The target is a WXG100 family type VII secretion target from an unclassified Microbacterium.

Target sequence: MTLDLSDDIAGVDAAIGRLARVQTGLGDVRLRAVGLARETDWQSSAAQAFRDAVDVWVEGIARLDPPMEHLRERLMQTRDRLESTWVPDP

Starting minibinder: MRRERTEEEREALRKSRLILEAAEEVLERALPELPLREEKKEEVRELYRRGRELFAEALELMSPEEQVRFFEENAEFNREFVERVERALRRR

Predicted starting complex, target first:
Amino acid sequence: MTLDLSDDIAGVDAAIGRLARVQTGLGDVRLRAVGLARETDWQSSAAQAFRDAVDVWVEGIARLDPPMEHLRERLMQTRDRLESTWVPDP
Amino acid sequence: MRRERTEEEREALRKSRLILEAAEEVLERALPELPLREEKKEEVRELYRRGRELFAEALELMSPEEQVRFFEENAEFNREFVERVERALRRR
């Protein structure tokens, strides 16, 4: 029947789910990091160094956004293709 | 998951992870000097750990070719990041 196709679709769906959780988690980490940096609004040199480091760390994480969105698009296209090839002849 | 990577692809993945590890080391040096309660400092440490875990998982979802491309596109940023943060911390 469609066990092989179901396995392929199930695998793609699992990857989409993992990607969605990672994208959400990275967004949450970035928001929390910004919040913590704002809580260190003191005029000490250590607080400024901390805020600078957080800004760079957040930028490093944000560099994952474009490749992850591209990956999501490829996974969605793959899923659509698998669904289309499963539909019996018109 | 179990697709074999070339040695170049394995090195690219390792280097990409080192970016976050270097940033975390710099943040760890600054954290002791902040007038924060220990509970808040632990919250910062947990945030580092979670970010690193998520970064690694994101890289693992990419194909080997995407991983190499990611490293190549961010190599200049990585070098500049290390230099800027180390310079800033050396002054403090």

All structures and binding outcomes here are computed predictions, not measurements.

## Step 1: Filling out helix 2

What does G51H+A58F do in the binder's second helix? The pair is predicted to be beneficial, and this design becomes the parent. G51 hardly reaches the target, whereas H51 hydrogen-bonds to target W57 and rests against I61. F58 keeps alanine's contacts with target L64 and M68 and adds P67 and L71. Both plausibly fill unused space, though their contributions cannot be separated.

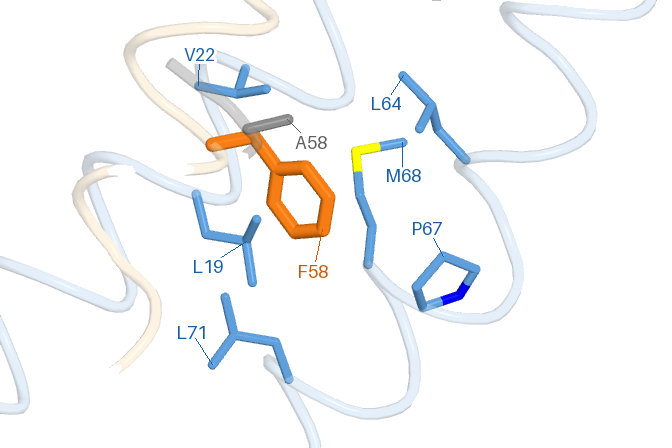
A58F beside target L19, V22, L64, P67, M68 and L71, with the old side chain gray, the new one orange and target residues blue. In every panel, a dashed line is a polar contact in that particular model; the description keeps to bonds found in a majority of the models.

## Step 2: Rings and an acid

How does L54F+F55Y+L61E fare on the same helix? It is far inferior by the score. The new rings touch the same target residues as their predecessors. E61 gives up target L19 and forms a salt bridge with target R18, while binder E57 and E60 lose theirs to that arginine. Trading nonpolar contact for a competing charge may be the cost.

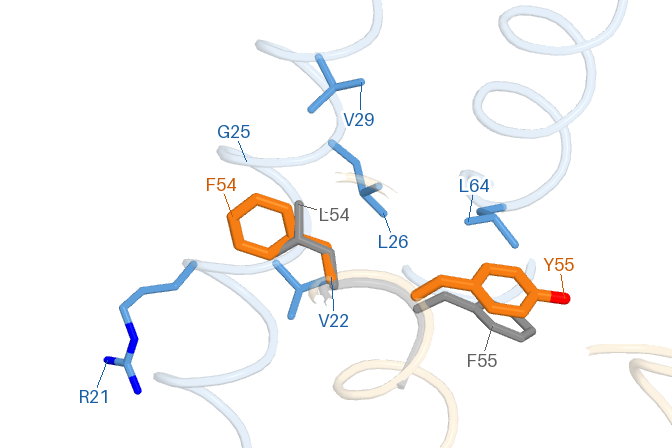
L54F+F55Y near target V22, G25, L26 and L64.

## Step 3: Across the helices

Does A23L+L54E+R84Q, one substitution per helix, make a difference? It is predicted to be neutral, so the parent stays. E54 lies against target V22, G25 and L26 as leucine does, suggesting some tolerance there. Q84 retains target V56 but loses the salt bridge to E59, and binder L23 only grazes target W57.

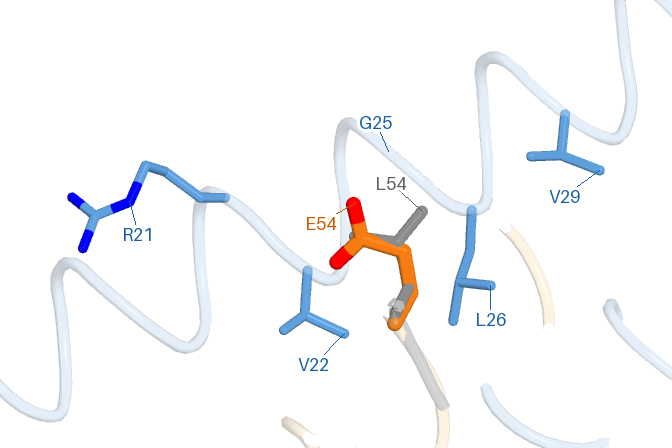
L54E with target R21, V22, G25, L26 and V29.

## Step 4: Redistributing bulk

What if F58W+L61A enlarges one helix 2 side chain and shrinks its neighbor? The prediction is strongly deleterious. Despite its size, W58 loses target L71. A61 leaves target A15, R18 and L19 and merely brushes L71, so the larger ring apparently cannot replace the missing leucine.

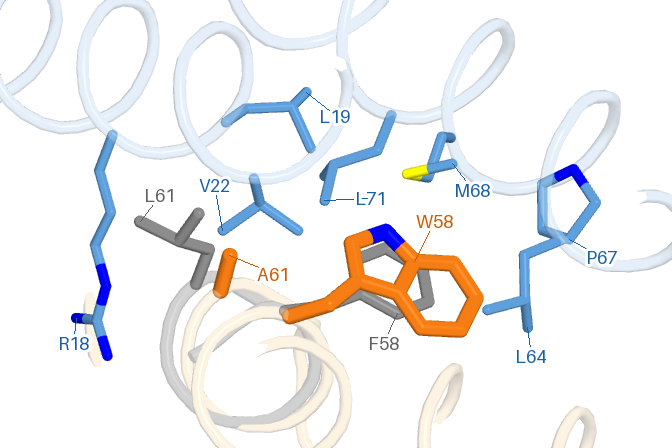
F58W+L61A among target R18, L19, L64, P67, M68 and L71.

## Step 5: The loop and helix 3

Where does L36V+A88D land? By the score it is inferior to the parent. In the binder loop before helix 2, L36 meets target T40 and F50, but the shorter valine only skims T40 and W42. On helix 3, D88 loses alanine's contacts with target D52 and A53, perhaps because an acid sits poorly beside D52.

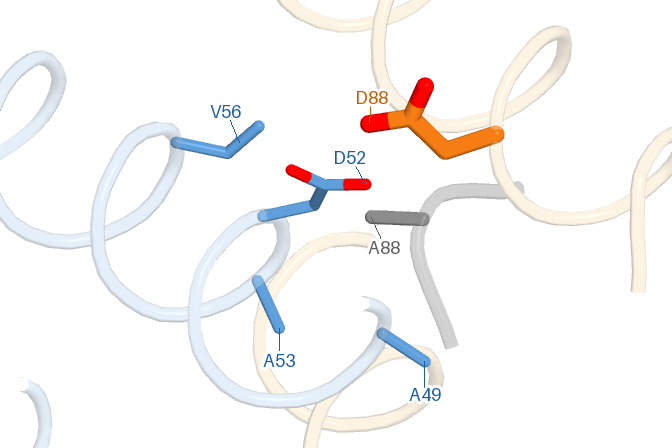
A88D near target A49, D52, A53 and V56.

## Step 6: Arginines on helix 2

What comes of E46R+L61R? The design is far inferior by the score. A salt bridge from binder E46 to target R32 becomes a meeting of positive charges, and R61 exchanges leucine's packing for a similar encounter with target R18. Repulsion at either site could explain the result.

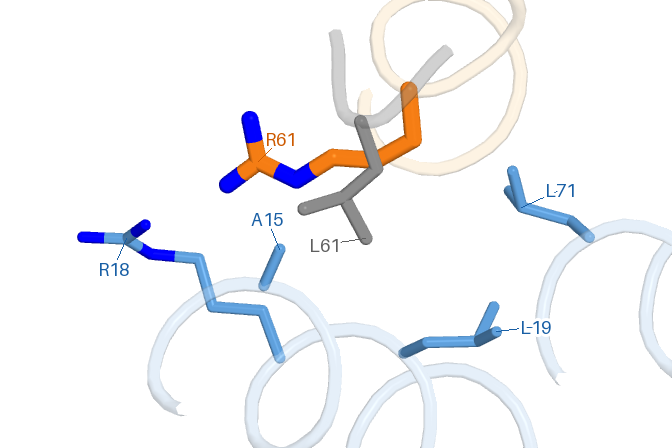
L61R beside target A15, R18, L19 and L71.

## Step 7: Smaller nonpolar side chains

How does the interface respond to L61A+F77L? The pair is predicted to be deleterious. A61 retains only target A15, while L77 on helix 3 moves from target E59, G60 and R63 to W57, G60 and I61. Binder N74 also loses its hydrogen bond to target R63. L61A has again accompanied a decline, though never alone.

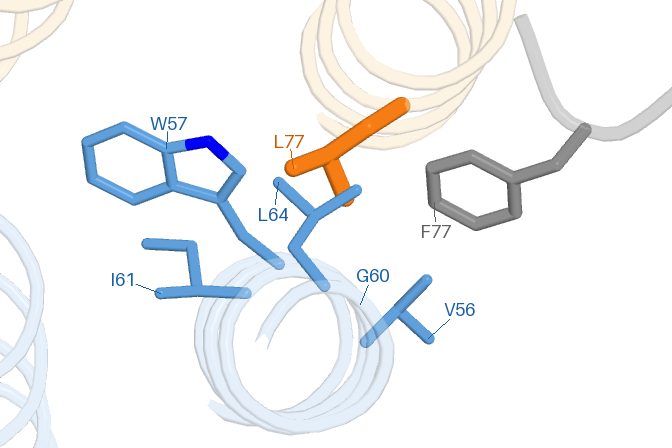
F77L near target W57, G60 and I61, with the old binder overlaid on the new pose.

## Step 8: The C-terminal end

What does L89F+R92I do at the binder's tail? The score is essentially unchanged, and the parent is kept. F89 adds target F50 to its contact with A53, and I92 settles against target A46 and A49, where arginine only grazes S45. Extra contact at this edge brings no evident gain.

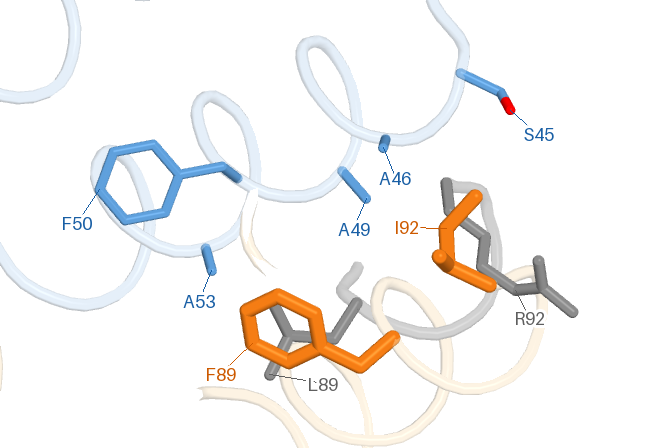
L89F+R92I with target S45, A46, A49, F50 and A53.

## Step 9: Longer side chains

How does L61M+N74Q+E80R compare? It is superior by the score and becomes the parent. M61 keeps target A15 and L19 and reaches L71, as suits a flexible nonpolar chain. On helix 3, Q74 replaces a hydrogen bond to target R63 with one to the G60 backbone and touches L64. Position 80, previously without a steady partner, now meets target V56 and pairs with E59. Any of these could contribute.

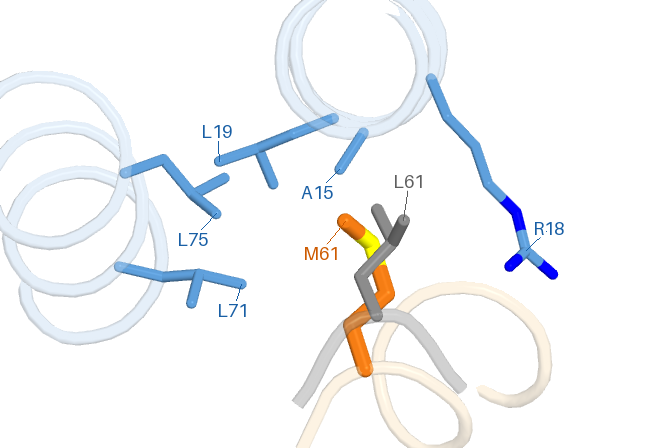
L61M among target A15, R18, L19, L71 and L75.

## Step 10: A hydroxyl and a carboxylate

What follows from F55Y+A88E? The predicted effect is deleterious. Y55 touches target L64 just as phenylalanine does, but E88 leaves target A49 and F50 and approaches the like-charged D52. Binder Q74 also loses its hydrogen bond. Repulsion would fit the earlier A88D result, although the tyrosine may share responsibility.

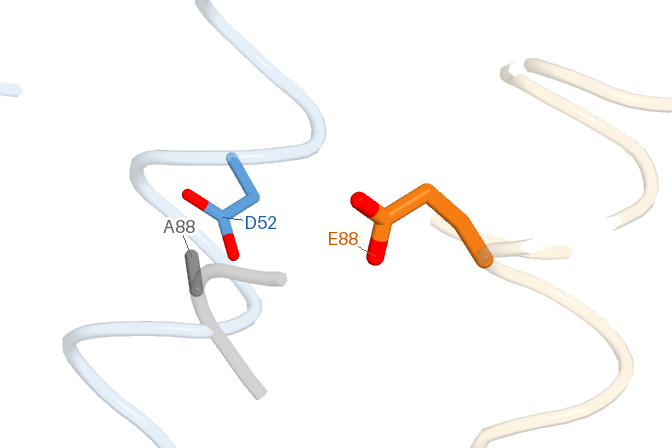
A88E beside target D52, with the old binder overlaid on the new pose.

## Step 11: Positions 47 and 91

Does L47V+R91F move the score? It comes out about level, and neither substitution is kept. On helix 2, V47 loses target V29 but holds R32 and W57, while binder H51 picks up that valine, possibly compensating. Near the end of helix 3, F91 meets target S45 and A46 as arginine does.

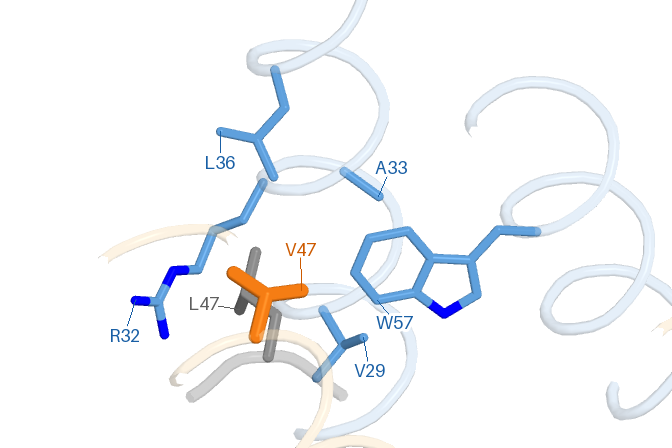
L47V near target V29, R32, A33, L36 and W57.

## Step 12: Positions 5 and 70

What happens with R5F+F70E? The pair is predicted to be beneficial and is carried forward in the new parent. Position 5, near the binder's N terminus, has no stable target contact in either form, and position 70 on helix 3 rests against target P67 in both. The contacts do not explain the gain.

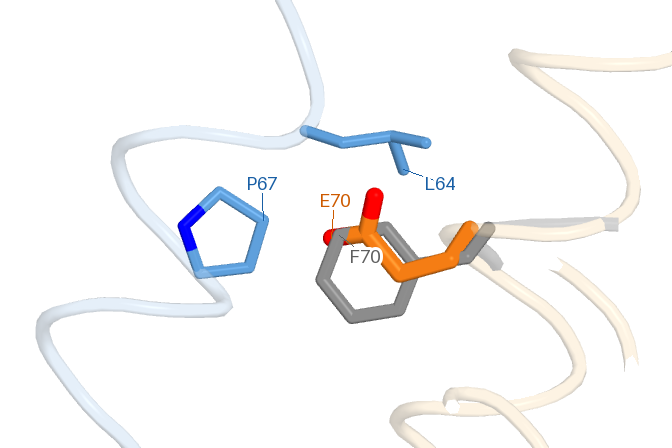
F70E beside target L64 and P67.

## Step 13: Aromatics on helices 2 and 3

How does V44W+E70Y turn out? It is inferior by the score. V44 touches target F50 and W57, whereas W44 spreads over target A33, L36, A37, F50 and V54. Binder positions 44 and 47 both lose target W57, and binder L36 loses target F50, so the large ring may displace useful packing. Y70 still meets target P67.

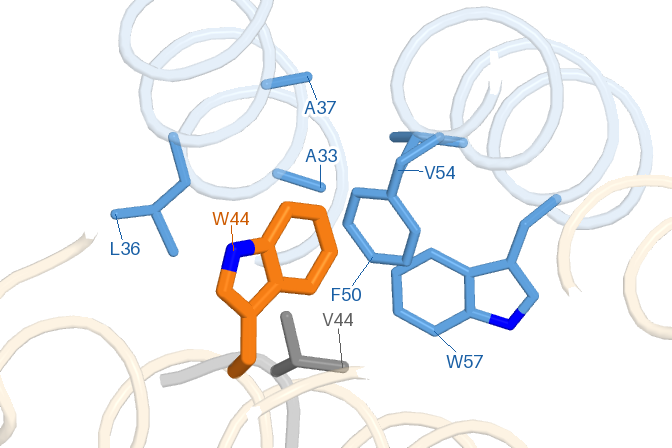
V44W among target A33, L36, A37, F50, V54 and W57.

## Step 14: Positions 2, 60 and 80

What is the effect of R2K+E60D+R80W? The prediction is neutral, leaving the parent in place. Binder position 2 remains without a steady contact, and the shorter D60 preserves the salt bridge to target R18. W80 keeps target V56 but loses the pairing with E59, which suggests that this bridge is dispensable.

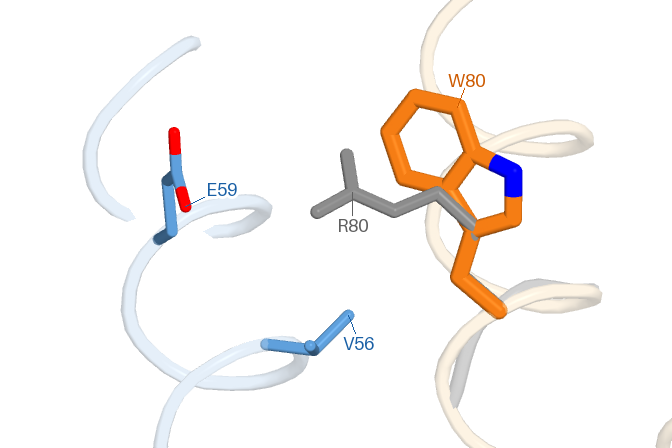
R80W with target V56 and E59.

## Step 15: Along helix 2

What does K40V+F58R+M61G bring? It is predicted to be strongly deleterious. None of the new residues holds a steady contact, and the binder shifts. Position 40 releases target L36 and E39, while 58 and 61 abandon the patch around target L19, M68 and L71. A charge and a glycine are probably poor covers for that nonpolar surface.

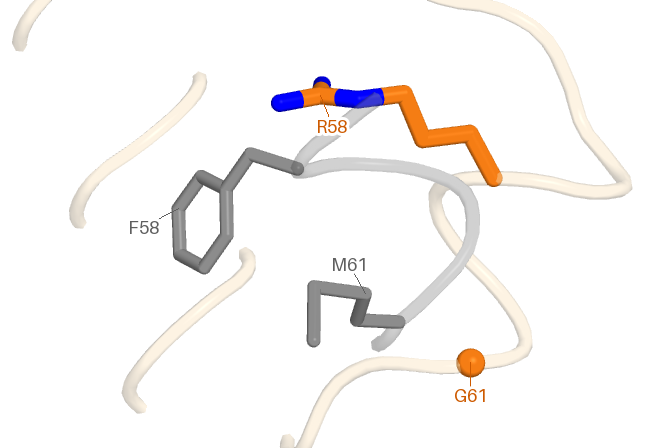
F58R+M61G, with the old binder overlaid on the new pose and no target residue near enough to draw.

## Step 16: Arginines and a serine

And what of F58R+M61S+E66R? By the score it falls far below the parent. The binder adopts a different pose, with R58 and S61 detached from the nonpolar patch and the helix 3 salt bridge from E66 to target R74 gone. Losing F58 and M61, as in the previous step, is a likely common cause.

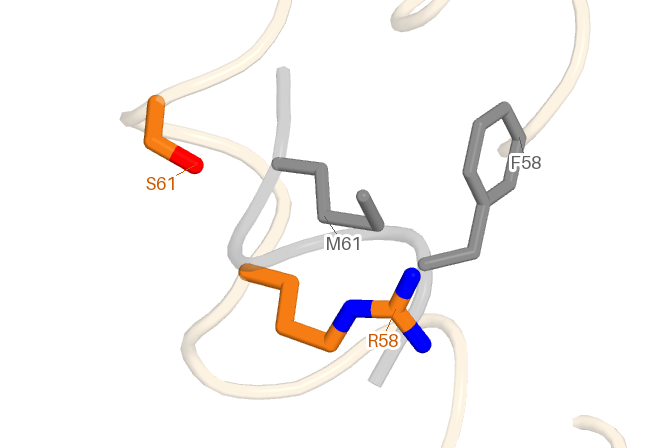
F58R+M61S, with the old binder superimposed on the new pose and no target residue within drawing range.

## Step 17: Polar rings on helix 3

How does E73H+F81Y rank? It is inferior by the score. H73 scarcely reaches target R63, with which glutamate forms a salt bridge. Y81 keeps target A53 but exchanges W57 for V56. Either the lost charge pair or the altered ring packing could matter.

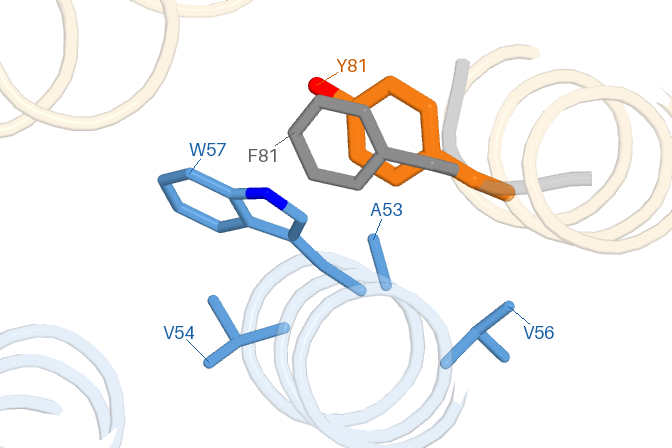
F81Y near target A53, V54, V56 and W57.

## Step 18: Positions 16, 47 and 77

What results from S16A+L47Y+F77R? The combination is predicted to be deleterious. Position 16 on helix 1 has no lasting target contact either way, and Y47 loses target A33. Where F77 lies across target E59, G60 and R63, arginine retains only R63, setting like charges together in a probably unfavorable arrangement.

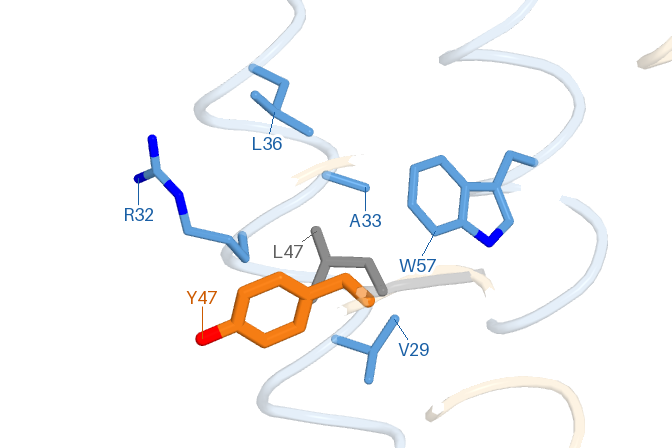
L47Y beside target V29, R32, A33, L36 and W57.

## Step 19: Positions 57, 84 and 88

Where does E57Q+R84W+A88V leave the design? It is inferior to the parent by the score. Uncharged Q57 loses the salt bridge to target R18, and binder E60 loses its own. W84 drops target D52 and V56, and V88 drops target F50. The decline may reflect both lost charge pairing and reduced packing.

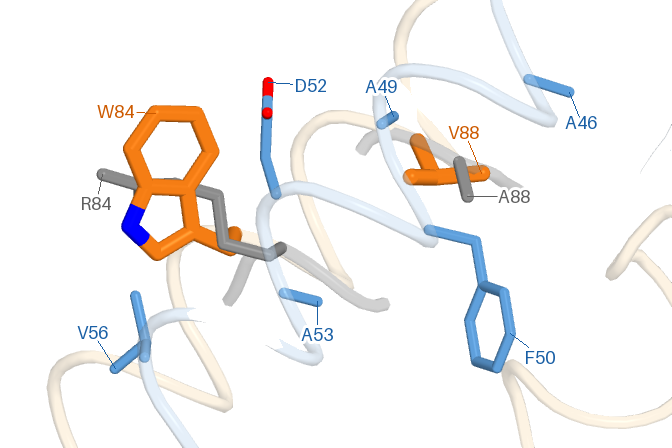
R84W+A88V with target A49, F50, D52, A53 and V56.

## What the target wants

The best design comes from step 12 and carries R5F+G51H+A58F+L61M+F70E+N74Q+E80R. It is far superior to the start by the score, and its interface is confidently predicted.

Final sequence: MRREFTEEEREALRKSRLILEAAEEVLERALPELPLREEKKEEVRELYRRHRELFAEFLEMMSPEEQVREFEEQAEFNRRFVERVERALRRR

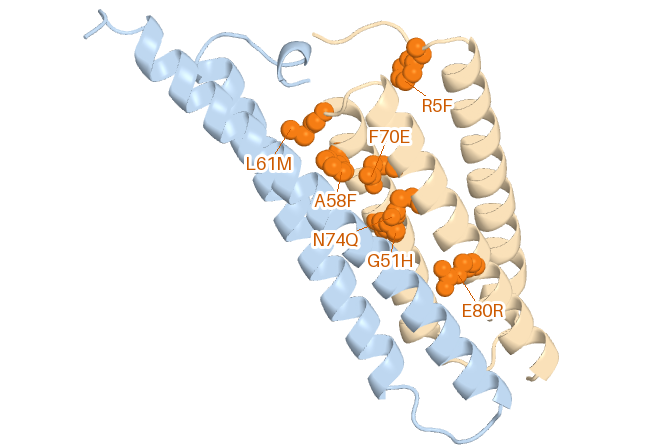
The final complex, with the target pale blue, the binder pale orange and side chains that differ from the start as orange spheres.

The predictions favor an interface carried by binder helices 2 and 3, though grouped substitutions make each positional preference an inference. At its heart are phenylalanine at 58 and methionine or leucine at 61, covering the target's nonpolar L19, L64, M68 and L71. Around target F50 and W57, the favored binder has moderately sized nonpolar residues at 36, 44 and 47, a hydrogen-bonding histidine at 51 and phenylalanine at 81. Binder Q74 and F77 suit the surface around target G60.

Around this core, the predictions favor acids facing the target's arginines: binder 43 and 46 opposite R32, 57 and 60 opposite R18, 66 opposite R74, and 73 opposite R63. They argue against arginine at 46, 58 or 77, tiny or charged residues at 61, tryptophan at 44 or 58, and replacing the small alanine at 88, especially with an acid near target D52.